How can a small protein cover a long strip of hydrophobic side chains while also suiting the charges along its edges? That is the problem posed by this largely helical site on the FlgN protein from Planctomycetota.

Target sequence: MSTQIDDALIELTCQLRNQYQELNEIVDQMLQESHFTVDQLSERIKGIKELESRLAPLRDDFRASNSVAPSVIRDPTDETIELVKNLLPKLAQLEKSTVEAANRLFPKIQESVRAVQMQRAYGSRSSSR

Starting minibinder: QWDRWFEKIARKAFKRLSKLYKKLMKKYPGNPEAQRLLKFLIQIVEFMIEFFEFVIREEEEEEEEEEEEEEAKKKRRRYEEEEEEEEE

The predicted pose of the binder on its target:
Amino acid sequence: MSTQIDDALIELTCQLRNQYQELNEIVDQMLQESHFTVDQLSERIKGIKELESRLAPLRDDFRASNSVAPSVIRDPTDETIELVKNLLPKLAQLEKSTVEAANRLFPKIQESVRAVQMQRAYGSRSSSR
Amino acid sequence: QWDRWFEKIARKAFKRLSKLYKKLMKKYPGNPEAQRLLKFLIQIVEFMIEFFEFVIREEEEEEEEEEEEEEAKKKRRRYEEEEEEEEE
């Protein structure tokens, strides 16, 4: 029929869009809650890596035969672009939360060691526990 | 509307996350959950960069084809004008 939009290229392009949608949902839950484990994120990353490795040769073959992406490829690619654009600020927020948690753990440990060594001079109630 | 601006932001995020990961591995070796999370964030941003590189290459190829078509049209018009002048 046409110069041969491979059905696998179409299917995997749509699956990639779906994987980025799931990734957005996982990150949203991680930002709102803290019960998701890094393992769920790792599983989604593996899925995307697998799809991209399968897509690479199909995209190369398509590009060698065609110069312009038809709508069956372009539309899910555009949706993926929007999902990726939405994801980047969420990843920035996760980075901040991760750094803040790391800083809280280590400064608090150091303060406890200092408090034992120095003895609070007054047993101050400045911390409002 | 995909644009190169967003790819630049993603590349900056990749460099920032990678630098932060290296610092965390050195300063806080006892916080493996934070280190693992940052490693995965770096991988995600790397995939986003690869995806945008694909999109940019596709757009550049479309632009090159449009330029070649416009050049071919200009050559055809110029050739037709030269033929008319020679007949005179």

The binder's second helix supplies most of the interface, and its first helix lies against target residues from I81 to V99. Each mutant carries substitutions in the binder and is compared with the current lead, the best design so far. Every structure and effect described here is a prediction, and none rests on a binding measurement.

## Mutant 1

What does F54->I + E61->R do to the starting design? Predicted affinity falls. In the second helix, binder F54 rests against target R59, and binder E61 forms a salt bridge with target R63. The mutant cannot be placed reliably, but losing a flat ring beside one arginine and putting positive charge beside another could both be costly.

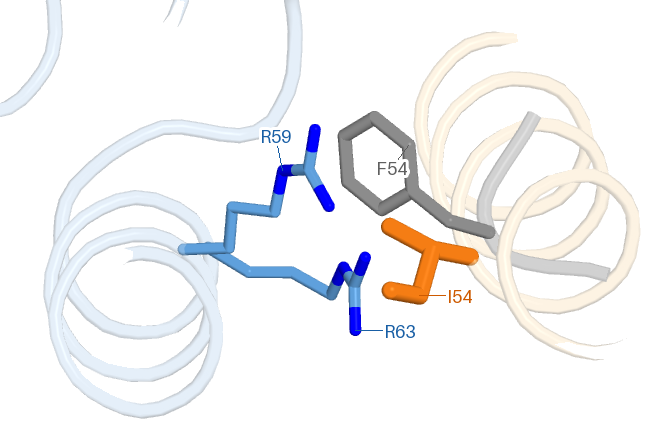
F54->I is overlaid on the earlier pose near target R59 and R63, with the old side chain gray, the new one orange and target residues blue. The close-ups each come from a single predicted structure, whose polar contacts are dashed; a bond that most other predictions lack is treated as absent in the text.

## Mutant 2

How does Y28->I + I44->V fare? The pair is predicted to diminish binding, and its placement is uncertain. Binder Y28, in the loop, touches target F106, while binder I44 nestles among target L23, L41, I45 and L91. Valine may underfill that pocket, though the lost loop ring could matter too.

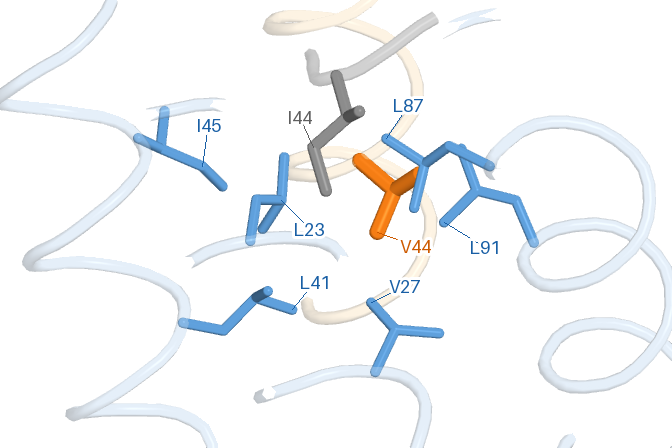
I44->V is overlaid on the earlier pose among target L23, L41, I45 and L91.

## Mutant 3

What follows from E33->D + F51->Y + E65->A? Predicted affinity falls, with no dependable model of the complex. The two glutamates only graze target V38 and S67, whereas binder F51 sits among target L16, T77, T80 and I81. Burying a hydroxyl there is a plausible penalty, but it is not tested alone.

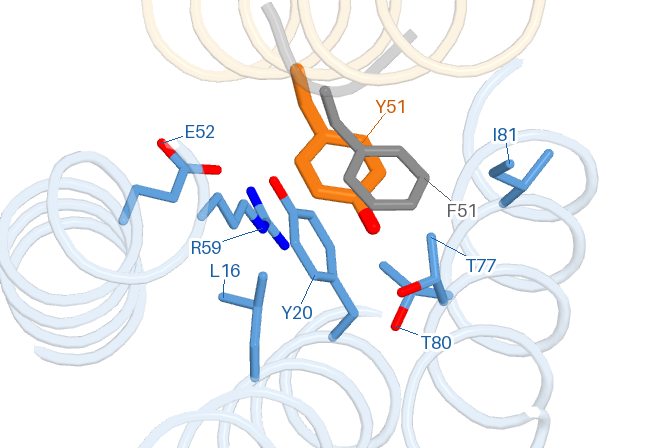
F51->Y is shown with target L16, T77, T80 and I81.

## Mutant 4

How does the complex respond to A10->W + M48->W + E65->S? These substitutions are predicted to destabilize it. Binder A10 skims target L88 from the first helix, binder M48 meets target V84 and L88 from the second, and binder E65 is peripheral. The new contacts are uncertain, but two tryptophans may crowd the same patch.

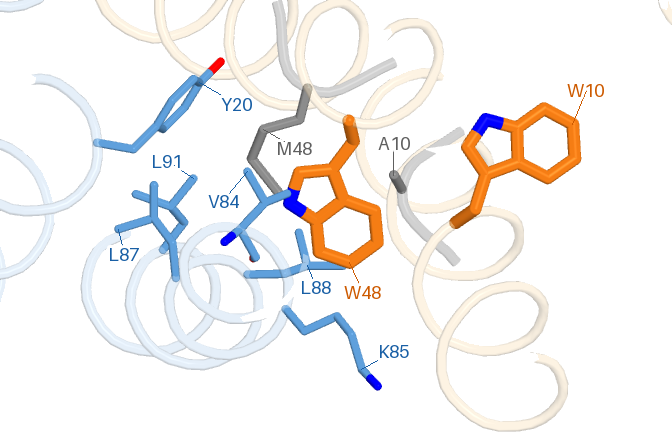
M48->W + A10->W is overlaid on the earlier pose near target V84, L88 and L91.

## Mutant 5

What happens when E58->P puts proline in the second helix? Predicted affinity is about unchanged, and the starting design remains the current lead. The glutamate has no persistent partner, and the proline only brushes target R63. Proline usually strains a helix, yet no clear cost appears here.

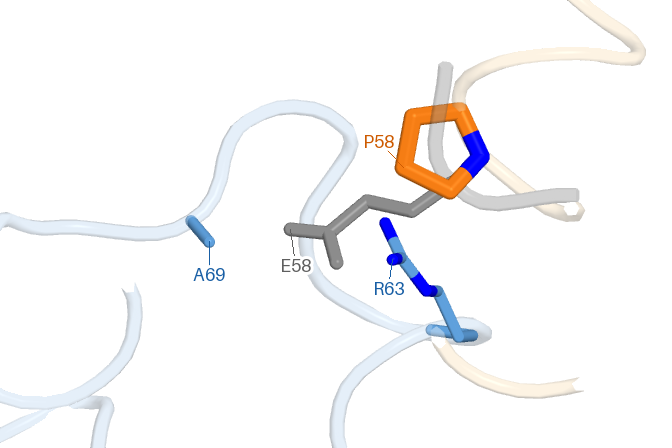
E58->P is shown beside target R63 and A69.

## Mutant 6

Where does Y28->W + F47->D take the design? It is predicted to diminish binding. Binder Y28 adjoins target F106, and binder F47 covers target I45, I48 and K49. No reliable structure emerges, but aspartate seems a poor cover for two isoleucines, even with a lysine nearby. The tryptophan's share is unknown.

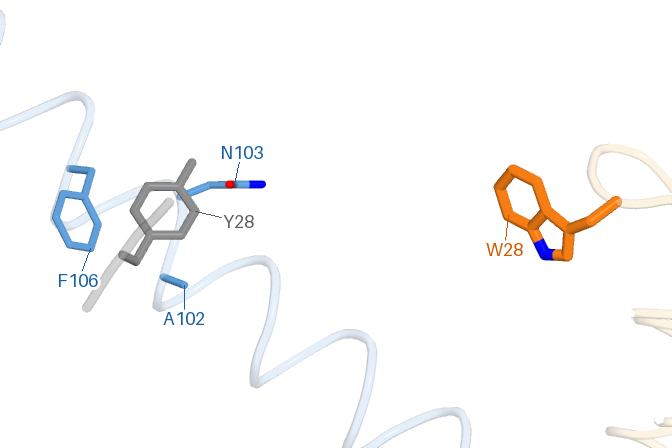
Y28->W is overlaid on the earlier pose near target A102, N103 and F106.

## Mutant 7

What does F54->W do alone? Predicted affinity rises, making this the current lead. Tryptophan keeps the contact with target R59 and also reaches target T77, while binder L37 picks up target V38. A broad ring probably suits arginine's flat charged group, which also fits the setback for the mutant carrying isoleucine here.

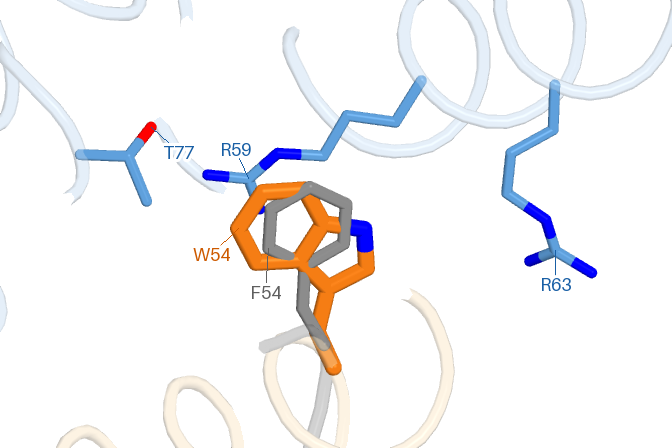
F54->W is shown with target R59, R63 and T77.

## Mutant 8

What comes of adding L17->F + Y28->H? The pair is predicted to stabilize the complex, and both are kept. The binder shifts: its L17 lay against target E95, but its F17 meets target V84 and L88, and its loop residue 28 lets go of target F106.

Binder I9, R16 and L20 gain target K85, L88 and L91 respectively, while binder F6 loses target V84, K85 and L88. The benefit may come from reseating the first helix, so neither substitution can claim it alone.

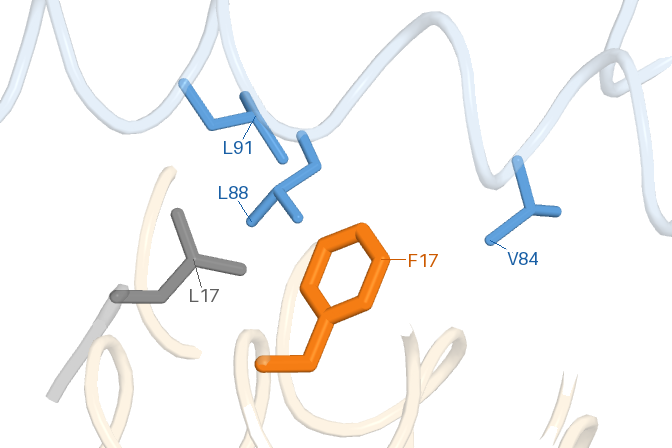
L17->F is shown near target V84, L88 and L91, with the old binder overlaid on the new pose.

## Mutant 9

How does R16->M + F52->Y compare? Predicted affinity falls sharply, and the binding geometry is unresolved. In the current lead, binder R16 leans on target L88 and binder F52 on target I81 and V84. Those last two side chains offer a hydroxyl no hydrogen bond, a possible cost alongside removing the arginine's charge.

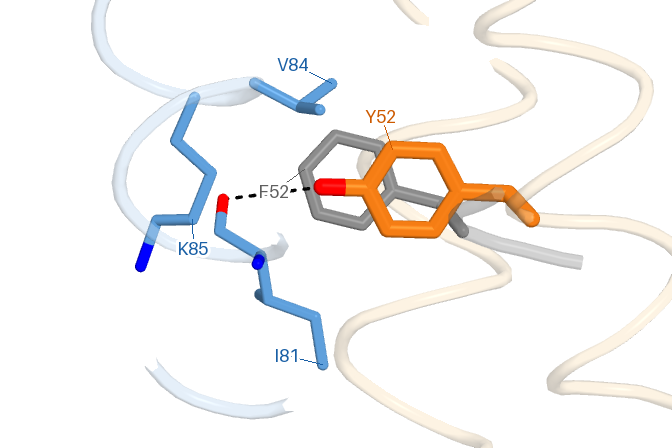
F52->Y is shown with target I81, V84 and K85.

## Mutant 10

What is the effect of K23->N + F40->Y + F51->M? The trio is predicted to diminish binding greatly. Beforehand, binder K23 touches target E95, binder F40 meets target V38, L41, I45 and F106, and binder F51 meets target T77, T80 and I81. Without a trustworthy new structure, shorter reach, a buried hydroxyl and a lost ring all remain candidate causes.

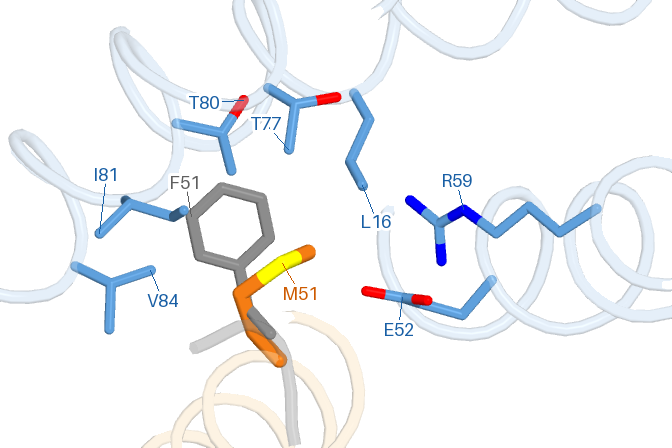
F51->M is shown among target L16, T77, T80 and I81.

## Mutant 11

What about E61->A + E62->F, farther along the second helix? This is predicted to boost binding and becomes the current lead. Neither glutamate has a lasting target contact at this stage. Nor does the alanine, but the phenylalanine reaches V68 in a target loop. Extra hydrophobic contact may explain the gain, though removing negative charge could contribute.

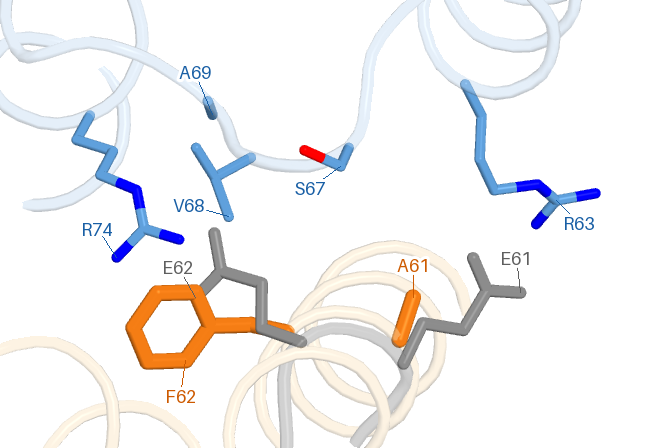
E61->A + E62->F is shown near target R63, V68 and R74.

## Mutant 12

Does L20->Y + E65->M change the picture? Predicted affinity falls steeply. Binder L20 lies against target L91, A92 and E95, whereas the tyrosine, in a shifted complex, merely grazes target I109. Methionine touches target S67, V68 and A69 but lacks glutamate's hydrogen bond to S67. Binder R16, F17 and K23 also lose contacts, suggesting that the bulky ring unseats the first helix.

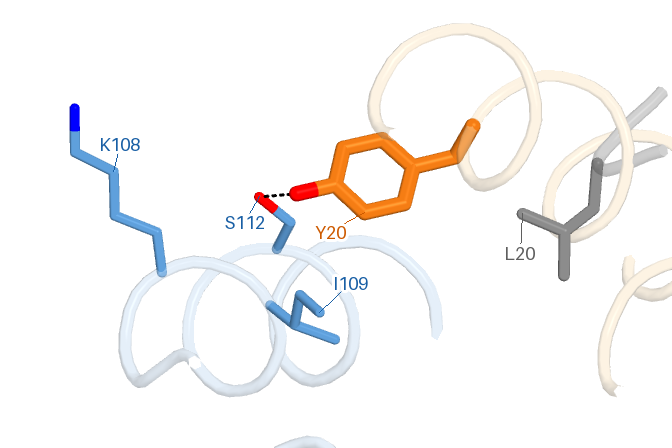
L20->Y is shown near target K108, I109 and S112, with the old binder overlaid on the new pose.

## Mutant 13

How is V45->Q + F47->M received? It is predicted to destabilize the complex severely. Glutamine presses more closely on target L91 than valine does, and methionine keeps phenylalanine's target partners I45, I48 and K49. However, the binder moves, its R16 and F17 losing contacts as its W2 and F6 gain others. A polar amide against leucine and the missing ring may both hurt.

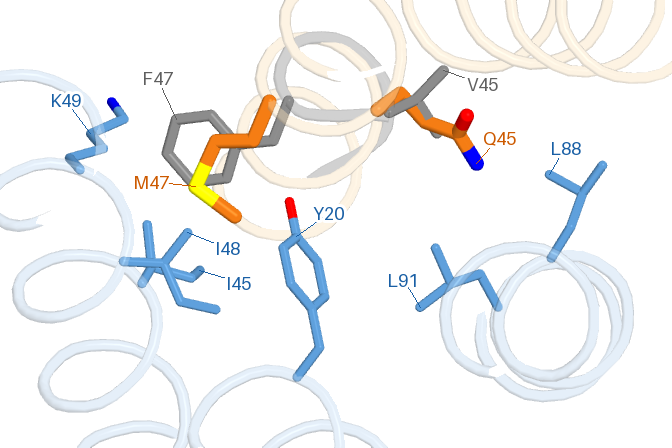
V45->Q + F47->M is shown with target I45, I48, K49 and L91.

## Mutant 14

What does F47->L do by itself? Predicted affinity falls. Leucine still meets target I45, I48 and K49, so the local contacts do not explain the result. Despite some gains elsewhere, binder L20 loses target L91 and A92, and binder K27 loses its hydrogen bond to the backbone of target E95. The ring's shape may help position the whole binder.

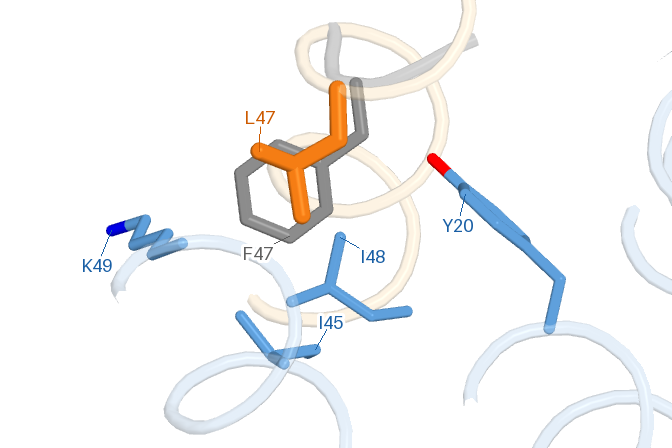
F47->L is shown with target Y20, I45, I48 and K49.

## Mutant 15

What results from K27->L + L37->I + E58->R? The combination is predicted to diminish binding drastically, leaving no clear placement. Leucine cannot reproduce binder K27's salt bridge and hydrogen bond with target E95. Isoleucine may fit target T98, A101 and A102 less well than binder L37 does, and arginine may repel target R63, which binder E58 brushes.

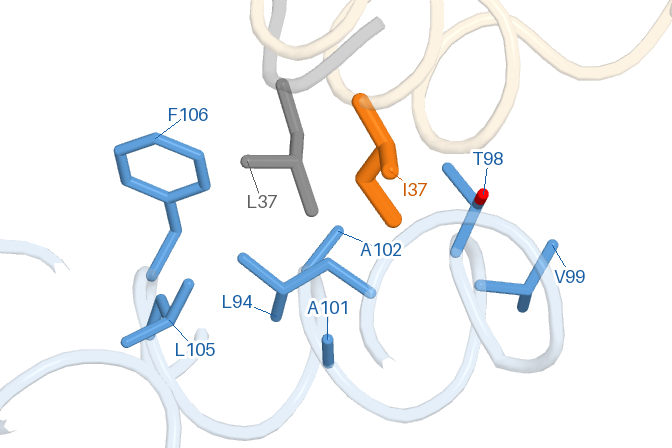
L37->I is overlaid on the earlier pose near target T98, A101 and A102.

## Mutant 16

How much does L20->M matter? Predicted affinity falls a long way. Leucine's contacts with target L91, A92 and E95 give way to methionine's with target V99, and the binder shifts, pulling its K23 and K27 off target E95. As with tyrosine, a longer side chain seems to fit poorly here.

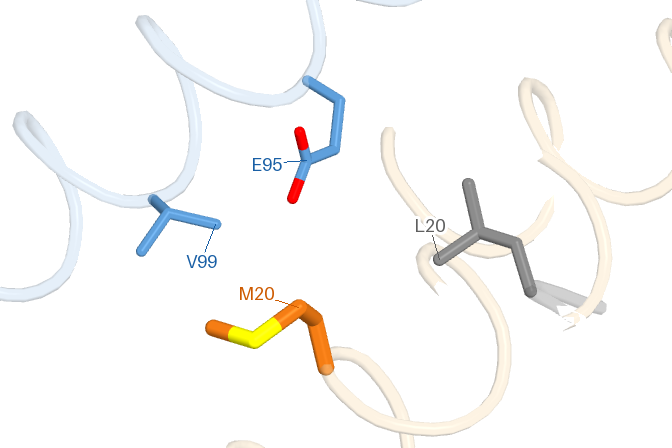
L20->M is shown near target E95 and V99, with the old binder overlaid on the new pose.

## Mutant 17

And what of L20->T + R57->E + E87->I? Predicted affinity rises, and all three enter the current lead. Threonine gives up target L91 and A92 but hydrogen-bonds to target E95. Binder R57 pairs with target D60 yet sits near the positive target R63; glutamate instead forms a salt bridge with R63. Binder residue 87 has no regular partner either way.

The binder shifts, its F6 regaining target V84, K85 and L88 while its W2, R16 and F17 lose contacts. Better polar matching probably helps, though the contributions cannot be separated.

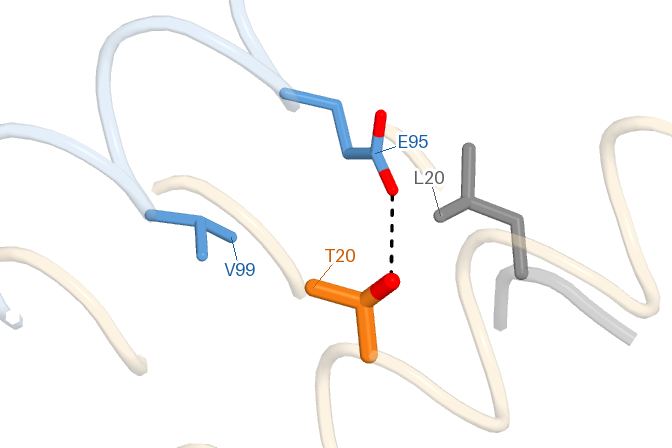
L20->T is shown near target E95 and V99, with the old binder overlaid on the new pose.

## Mutant 18

What difference does F6->L + M48->I make? Predicted affinity holds roughly steady, so the current lead stays. Leucine keeps target K85 but loses V84 and L88, while isoleucine keeps target V84 and L88 and trades L87 for Y20. These positions appear to tolerate some hydrophobic variation, at least together.

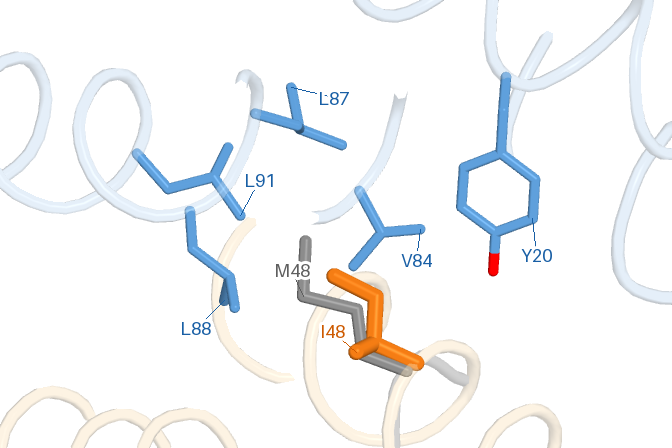
M48->I is shown with target Y20, V84, L87 and L88.

## What the target asks of a binder

The best design is mutant 17, whose predicted affinity is far above that of the start. It carries L17->F + L20->T + Y28->H + F54->W + R57->E + E61->A + E62->F + E87->I.

Final sequence: QWDRWFEKIARKAFKRFSKTYKKLMKKHPGNPEAQRLLKFLIQIVEFMIEFFEWVIEEEEAFEEEEEEEEEAKKKRRRYEEEEEEEIE

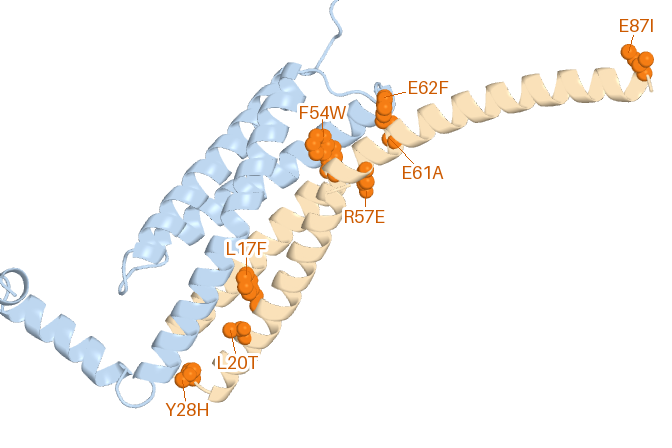
The final complex has the target in pale blue and the binder in pale orange, with substituted side chains as orange spheres.

The predictions favor a hydrophobic face on the second helix: binder F40, I44 and F47 around target I45, and binder M48, F51 and F52 along the target helix from T77 to L88. Single substitutions support phenylalanine over leucine at binder position 47 and tryptophan over phenylalanine at 54, beside target R59.

At the edges, on the evidence of combined substitutions, they favor a short hydrogen-bonding side chain at binder position 20 for target E95, an acid at 57 for target R63, and a hydrophobic ring at 62 for target V68. In the final model, binder F17 has moved to target L91, A92 and E95, and binder H28 touches target F106 and hydrogen-bonds to N103, so partners can change as the binder settles.

The predictions disfavor longer side chains at binder position 20. Less certainly, because these changes come in groups, they also disfavor hydroxyls, charges or excess bulk in the hydrophobic core, and added positive charge near target R63.